Biochemist: The target is a DUF402 domain-containing protein from unclassified Lachnospiraceae.

Target sequence: MKTKRMTRSDWKRVYRKRFYMENYEHSGKNGKISLFTIEDLRAPLLVCYQEKWITVADVNYSWLQIAFEGEYFWLTAMFDEKNCLKEIYVDMTDGNNLETEDPYFRDMYLDYVIMGDSDEVIELDRDELEEAYDYGEITKEQYIRTLMEGERLLGFLTAHGEDVKELVKREQRRLKRCSLSDLGRSI

Starting binder: NDEEEERKEVKKRLEELIEKLKEKAATDSERYKRLLEIAELLMEDLEEGGPKDIEKIKDFLAGLRELAQ

A model of the two together, with the target as the first chain:
């Protein structure tokens, strides 16, 4: 099980980035929302879904992240240098640790993706989740919960994928303005 | 005792849910096939003695029933 942090401080590919985070509330749930913008990296990150290659990280790309208390998923929306949405990537988690200066989660292997130009929800790495359970790396309780929360999320994304895209686009624009305001204060 | 009676009741309700899911999965719905697999995992856990906290098993059952609607 990997630990991932909201700042992505362990991401060796990225040499320099700007980071902004604030408390977030949506539909009665409390959590954190953040945006980081990549300033320098070793090489662009490309990912492939169903034989289609997309770039999800490069100079001036930004990643918006949303995570809520008491939930078992972590949403990342990736935008290119022209602020076009490339994908929404949702990690299933072993819960979200949001009460620290650098929020983090343990990755439960199972993921869901919506590409920016598609309504299709793609499920990833279910076989890795099954292997982790079979090898005793996770408990039966963790396995059952991840499968159940994954079904709940899949149903939600299938029904509300366009609403989620509209939300992340709006929040990305808002956080970009917040990030610029902070830079003005530093002078 | 009351705990043994609760486990029997949960098992009975889970058995009923599994039968409903088998009927729905026969319509070639991948969603109900996945829900059936999850329900059978929960039954296996319950029969193996499961977690000592029966309330967590009840929460999983309630979640599965909600998803199966």
């Amino acid at each position: 099980m990997k630990t991932k942090r909201m700042t992505r401080s362990d991401w060796k590919r990225v040499y320099r980035k700007r980071f902004y985070m604030e408390n977030y509330e949506h539909s009665g749930k409390n959590g954190k929302i953040s945006l980081f913008t990549i300033e320098d990296l070793r090489a662009p990150l490309l990912v492939c879904y169903q034989e289609k290659w997309i770039t999800v990280a490069d100079v001036n790309y930004s990643w918006l992240q949303i995570a809520f208390e008491g939930e078992y998923f972590w949403l990342t929306a990736m935008f290119d240098e022209k602020n076009c949405l490339k994908e929404i990537y949702v990690d299933m988690t072993d819960g979200n640790n949001l009460e620290t200066e650098d929020p983090y989660f343990r990755d439960m292997y199972l993921d869901y993706v919506i590409m920016g130009d598609s309504d299709e929800v793609i499920e990833l790495d279910r076989d890795e989740l099954e292997e982790a359970y079979d090898y005793g790396e996770i408990t039966k309780e963790q396995y059952i919960r991840t499968l159940m929360e994954g079904e709940r999320l899949l149903g939600f994304l299938t029904a509300h994928g366009e609403d989620v895209k509209e939300l992340v686009k709006r929040e990305q624009r808002r956080l970009k303005r917040c990030s610029l305001s902070d830079l003005g204060r530093s002078i | 005792n009351d705990e043994e009676e609760e486990r029997k009741e949960v098992k009975k309700r889970l058995e009923e849910l599994i039968e409903k899911l088998k009927e729905k999965a026969a319509t070639d719905s991948e969603r109900y096939k996945r829900l059936l697999e999850i329900a059978e995992l929960l039954m296996e856990d319950l029969e193996e003695g499961g977690p000592k906290d029966i309330e967590k098993i009840k929460d999983f059952l309630a979640g599965l029933r909600e998803l199966a609607q």

Structural biologist: Every structure and binding outcome here is computed, and none is measured.

Biochemist: The first design replaces Leu35, in the binder's second helix, which rests against the target's Glu151. Does Leu35→Met weaken or strengthen the predicted grip?

Structural biologist: It weakens it, so the starting binder remains the parent. Met35 finds no lasting contact, and the binder's Leu64 loses the target's Met148. Branched leucine probably holds this edge in place better than flexible methionine.

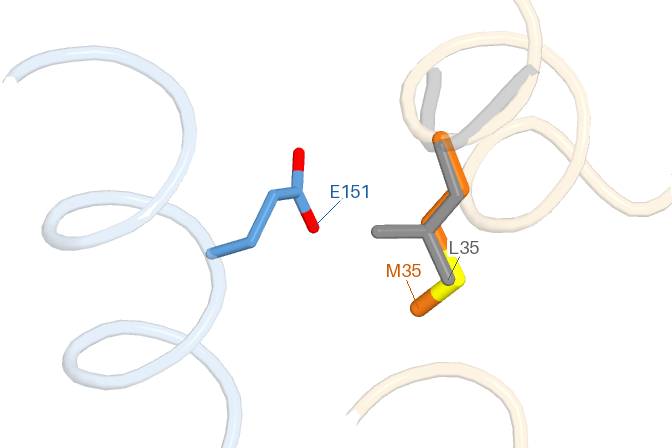
Leu35→Met near the target's Glu151, with the old side chain gray, the new one orange and target residues blue. Here and below, any dashes link polar atoms that lie close in one sampled model; the text counts only contacts that most of the models share.

Biochemist: Arg31, in the same helix, only grazes the target's Glu151. What does Arg31→Tyr do to the modelled affinity?

Structural biologist: It lowers it sharply, and no reliable bound arrangement emerges. Losing a positive charge near a glutamate may matter in this parent, but so faint a contact hardly explains the drop.

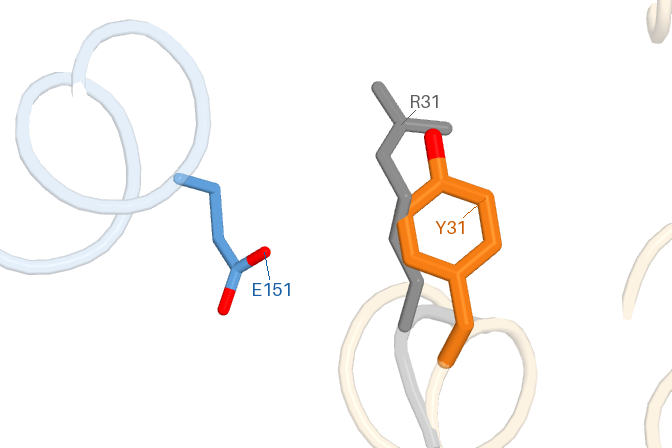
Arg31→Tyr near the target's Glu151.

Biochemist: Phe60, in the binder's third helix, lies against the target's Glu141, Ile144, Arg145 and Met148. Would you expect Phe60→Ile to help engagement?

Structural biologist: Yes, it should help, and this becomes the parent. Ile60 keeps all but Glu141. The binder's Leu42 now reaches the target's Ile144, and its Leu67 reaches Met148, though its Lys56 loses a salt bridge to Glu141. The smaller side chain may let neighbouring leucines settle onto this hydrophobic patch.

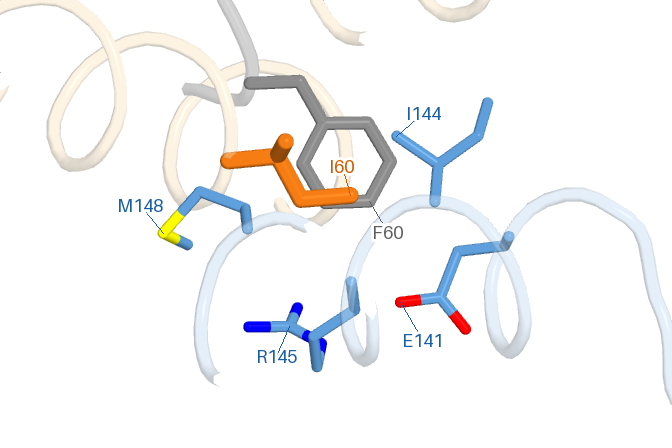
Phe60→Ile with the target's Glu141, Ile144, Arg145 and Met148.

Biochemist: One turn along, the binder's Gly63 just brushes the target's Met148 and Arg152. Does Gly63→Val favour or disfavour binding in the prediction?

Structural biologist: It strongly disfavours it. Val63 does press against both, but the binder's Glu66 loses its salt bridge to the target's Arg152, Ile60 loses Arg145, and Lys56 loses Glu141. Glycine apparently allows a close approach, whereas valine wedges the helix away.

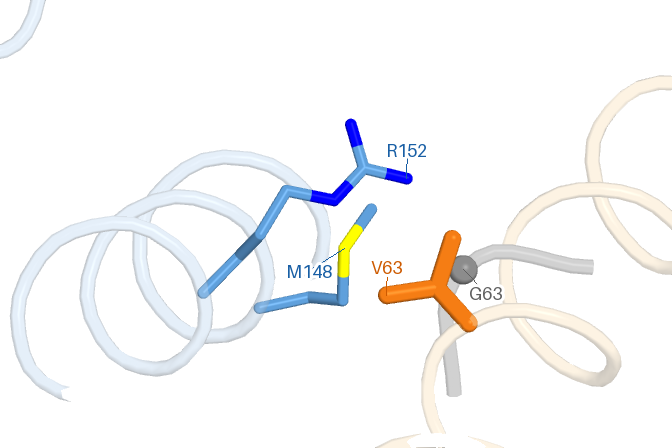
Gly63→Val with the target's Met148 and Arg152.

Biochemist: Arg34, in the binder's second helix, lies along the target's Glu151 and forms a salt bridge with it. How would Arg34→Lys change predicted engagement?

Structural biologist: It weakens it. Lys34 still touches Glu151, but the bridge is gone and its charge sits near the target's positive Arg126. Arginine's longer reach and broad guanidinium group probably suit this glutamate better.

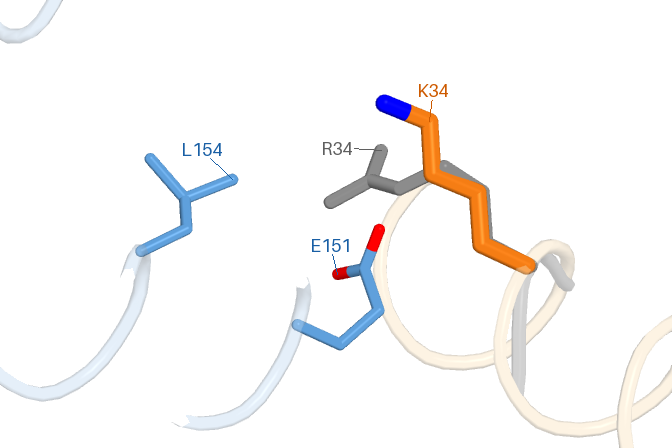
Arg34→Lys with the target's Glu151 and Leu154.

Biochemist: Further down that helix, Asp45 touches the target's Lys140. Does Asp45→Tyr weaken or strengthen computed binding?

Structural biologist: It strengthens it, so we carry it forward. Tyr45 keeps Lys140 and also covers the target's Glu141 and Ile144. The ring likely extends the hydrophobic interface over those side chains, which short, charged aspartate cannot do.

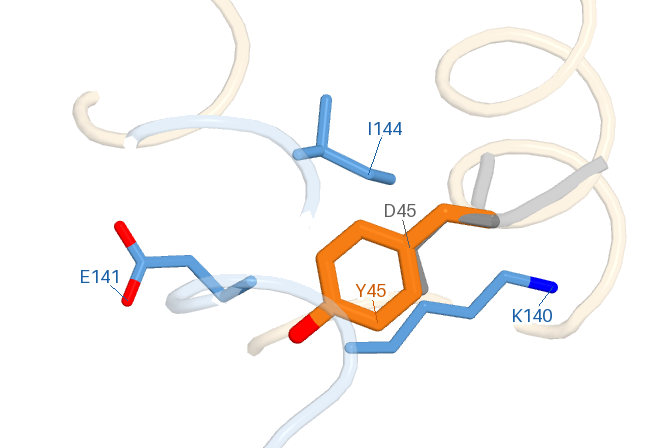
Asp45→Tyr with the target's Lys140, Glu141 and Ile144.

Biochemist: In this parent, Arg31 makes a salt bridge with the target's Glu151 and hydrogen-bonds to its backbone, while Lys56, in the third helix, leans on the target's Glu141. Does Arg31→Tyr + Lys56→Ala loosen or tighten the predicted grip?

Structural biologist: It tightens it, and both replacements enter the parent. Tyr31 scarcely meets Glu151, and Ala56 still touches Glu141. The binder's Tyr45 gains a hydrogen bond to that glutamate, although its Asp53 now sits near the same negative charge. Trimming the lysine may make room for Tyr45, but neither replacement can take the credit alone. Since Arg31→Tyr fared so badly earlier, its effect seems to depend on the surrounding sequence.

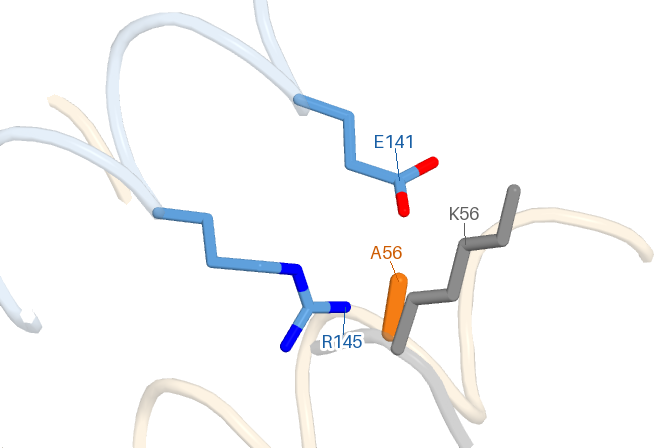
Lys56→Ala with the target's Glu141 and Arg145.

Biochemist: Glu5 and Thr27, in the binder's first helix, have no lasting contact with the target. What does Glu5→Ala + Thr27→Ser do to predicted affinity?

Structural biologist: Nothing meaningful, and the parent stays. Neither new residue reaches the target, which probably explains the indifference.

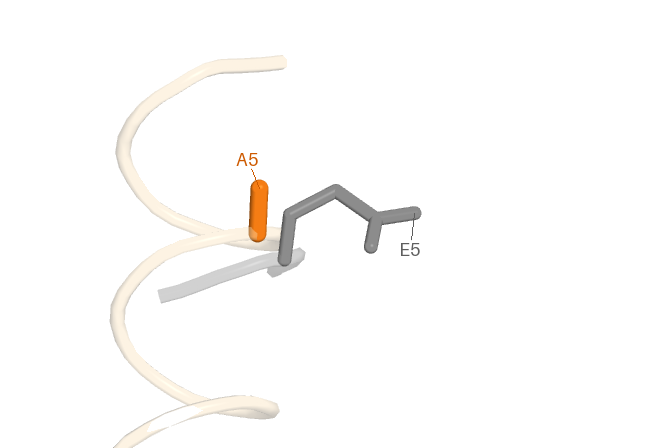
Glu5→Ala, with no target residue close enough to draw.

Biochemist: The binder's Glu37, in the second helix, and Ala62, in the third, also lack steady contacts. Would you expect Glu37→Arg + Ala62→Thr to help engagement?

Structural biologist: No, it seems unaffected in the model. Neither Arg37 nor Thr62 settles against the target, so both presumably remain exposed to solvent.

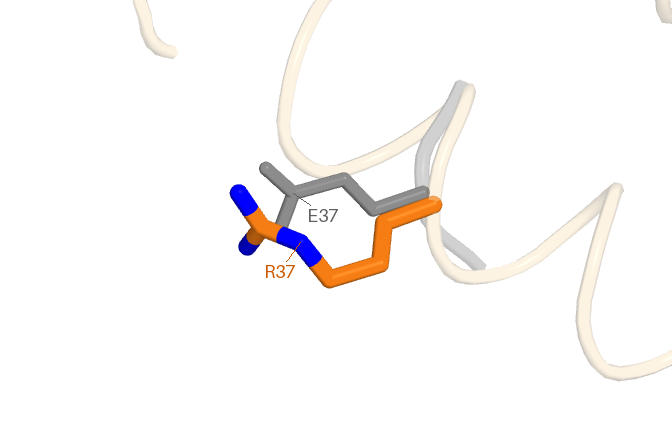
Glu37→Arg, with no target residue near enough to show.

Biochemist: Take Glu37→Arg alone, again replacing a glutamate without a steady partner. Does it favour or disfavour predicted binding?

Structural biologist: It does neither. Here Arg37 forms a salt bridge with the target's Glu130 and a hydrogen bond to its Tyr143. Such exposed pairings may barely repay the cost of shedding water and immobilising a long side chain.

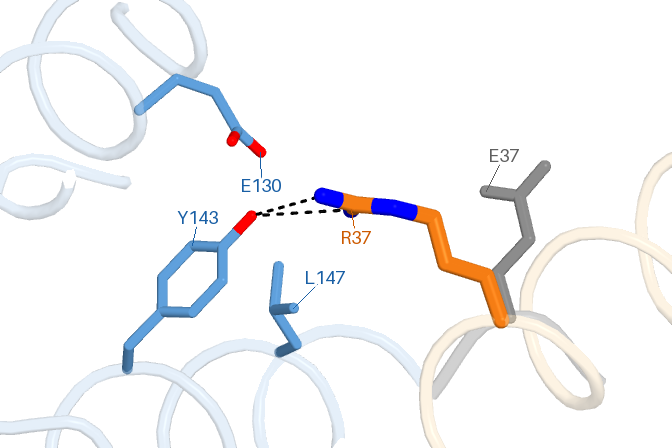
Glu37→Arg with the target's Glu130, Tyr143 and Leu147.

Biochemist: Glu48, at the end of the binder's second helix, has a salt bridge to the target's Lys140. How would Glu48→Asp change modelled engagement?

Structural biologist: It leaves it essentially unchanged. Asp48 keeps the bridge, probably because the flexible lysine can adjust to a shorter partner.

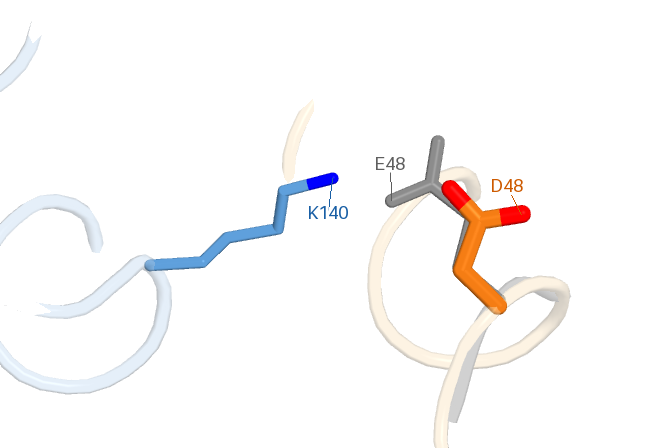
Glu48→Asp with the target's Lys140.

Biochemist: The parent retains that Glu48 bridge, and its Leu64, in the third helix, sits against the target's Met148. Does Glu48→Tyr + Leu64→Arg weaken or strengthen predicted binding?

Structural biologist: It weakens it greatly, leaving no dependable placement for the binder. I suspect Arg64, which would put a charge against the hydrophobic patch, near the target's Arg152. But Tyr48 also removes a salt bridge, and the two effects cannot be separated.

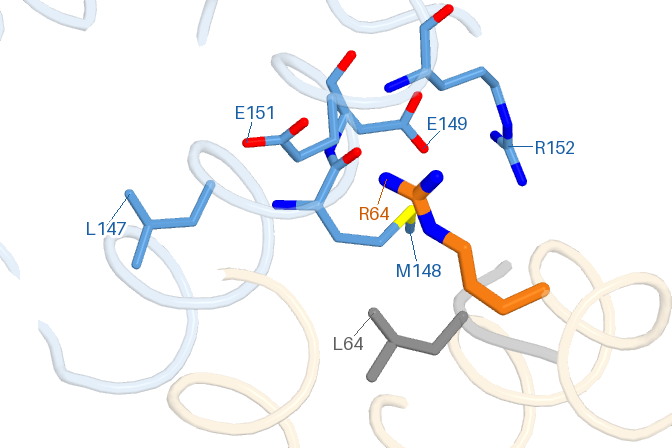
Leu64→Arg laid onto the parent's pose, with the target's Leu147, Met148, Glu149, Glu151 and Arg152.

Biochemist: What about Leu64→Val, at that same contact with the target's Met148? Is the predicted grip weaker or stronger?

Structural biologist: Neither, it is much the same. Val64 still meets Met148, while the binder's Arg34 comes near the target's like-charged Arg126. A smaller hydrophobic side chain appears sufficient here.

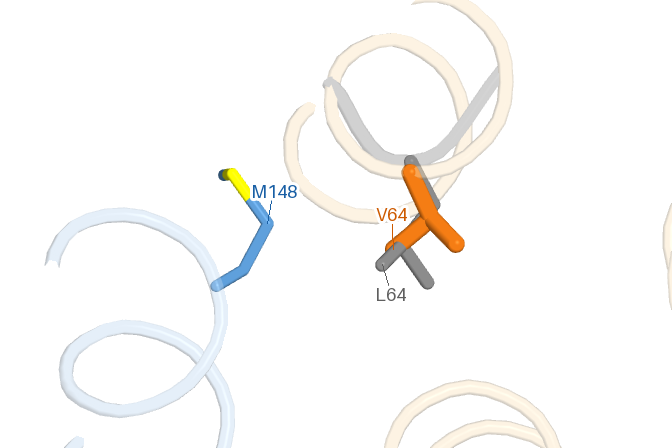
Leu64→Val with the target's Met148.

Biochemist: Asn1, at the binder's amino terminus, makes no stable target contact. What does Asn1→Ser do to computed affinity?

Structural biologist: It holds steady. Ser1 makes none either, so the target probably cannot sense this exchange of small polar residues.

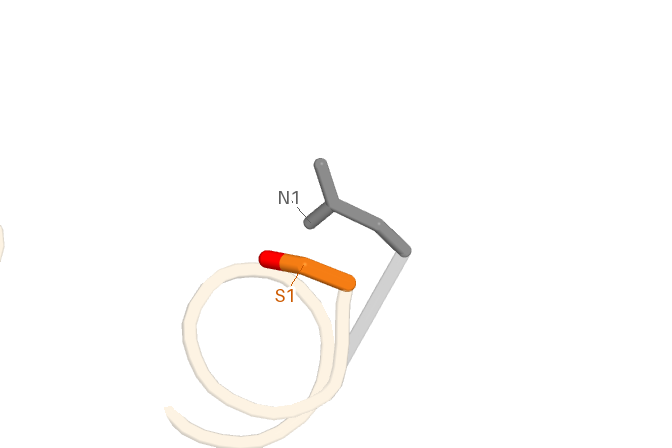
Asn1→Ser, with no target residue within drawing distance.

Biochemist: Back to the binder's Glu48 and its bridge to the target's Lys140. Would you expect Glu48→Gln to help engagement?

Structural biologist: No, predicted engagement is about the same. Gln48 hydrogen-bonds to Lys140 instead. Together with the aspartate result, that suggests a polar partner is enough, perhaps because the binder's Glu44 already pairs with this lysine.

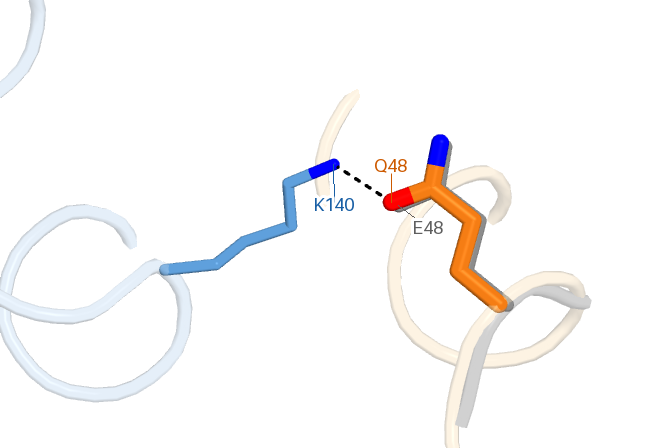
Glu48→Gln with the target's Lys140.

Biochemist: Leu42, in the binder's second helix, nestles against the target's Ile144. Does Leu42→Phe favour or disfavour modelled binding?

Structural biologist: It disfavours it. Phe42 still touches Ile144, and new contacts appear, including a salt bridge from the binder's Asp59 to the target's Arg145. However, the binder's Ile38 loses the target's Met148, and Tyr45 loses its hydrogen bond to Glu141. The bulkier ring seems to shift the binder out of its snug fit.

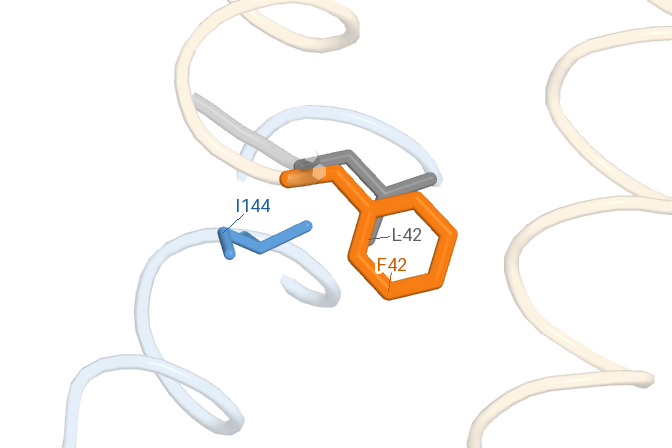
Leu42→Phe with the target's Ile144.

Biochemist: The binder's Asp53, in the third helix, lies near the target's similarly charged Glu141, and Glu37 still has no steady partner. How would Glu37→Arg + Asp53→Lys change predicted engagement?

Structural biologist: It leaves it about where it was, so the parent stands. Arg37 again pairs with the target's Glu130 and Tyr143, while Lys53 only skims Glu141. Removing the like-charge pairing brings no evident gain, perhaps because water already screens it.

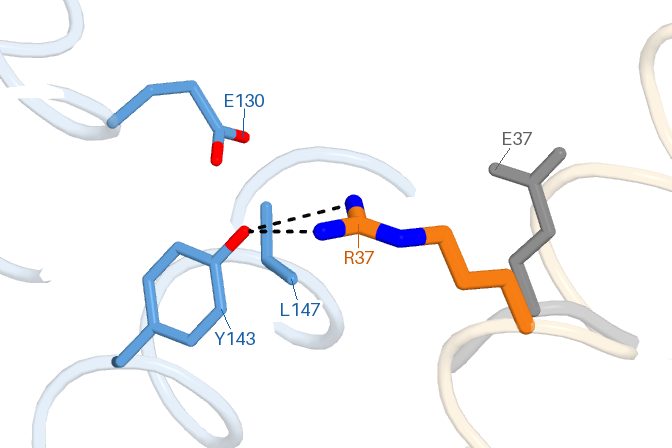
Glu37→Arg with the target's Glu130, Tyr143 and Leu147.

Biochemist: Which design comes out best overall?

Structural biologist: The one carrying Arg31→Tyr + Asp45→Tyr + Lys56→Ala + Phe60→Ile. It is predicted to bind far better than the starting binder, with a confidently modelled interface.

Final binder: NDEEEERKEVKKRLEELIEKLKEKAATDSEYYKRLLEIAELLMEYLEEGGPKDIEAIKDILAGLRELAQ

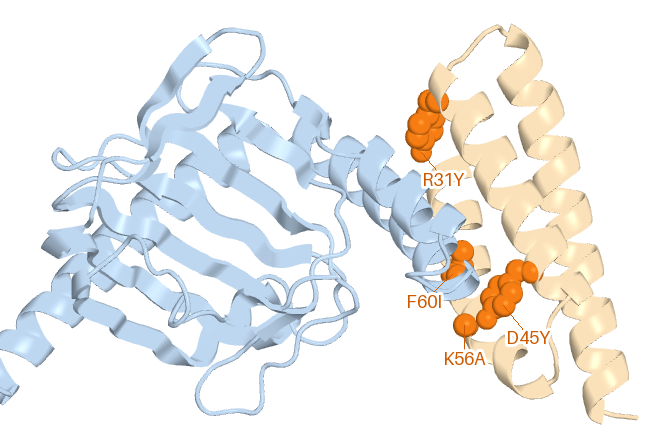
The whole final complex, with the target pale blue, the binder pale orange and the side chains that differ from the start as orange spheres.

Biochemist: So what does this target want from a binder?

Structural biologist: The predictions favour close hydrophobic packing on the target's helical patch of Ile144, Leu147 and Met148. The binder supplies it through Ile38, Leu41, Leu42, Ile60, Leu64 and Leu67. Moderate aliphatic side chains suit this centre: isoleucine beats phenylalanine at 60, leucine beats it at 42, and valine is tolerated at 64. Gly63 seems to need to stay tiny.

At one end, they favour the binder's Tyr45 lying across the target's Lys140, Glu141 and Ile144, with Ala56 nearby, though that alanine arrives only together with Tyr31. The binder's Glu44 and Glu48 pair with Lys140, and aspartate or glutamine serves equally at 48. At the other end, they favour the binder's Arg34 and Leu35 against the target's Glu151, with Glu66 bridging to the target's Arg152.

They argue against extra bulk at binder positions 42 and 63, lysine at 34, methionine at 35 and, less certainly, a charge at 64. Extra polar contacts at the rim and changes away from the interface bring no predicted gain.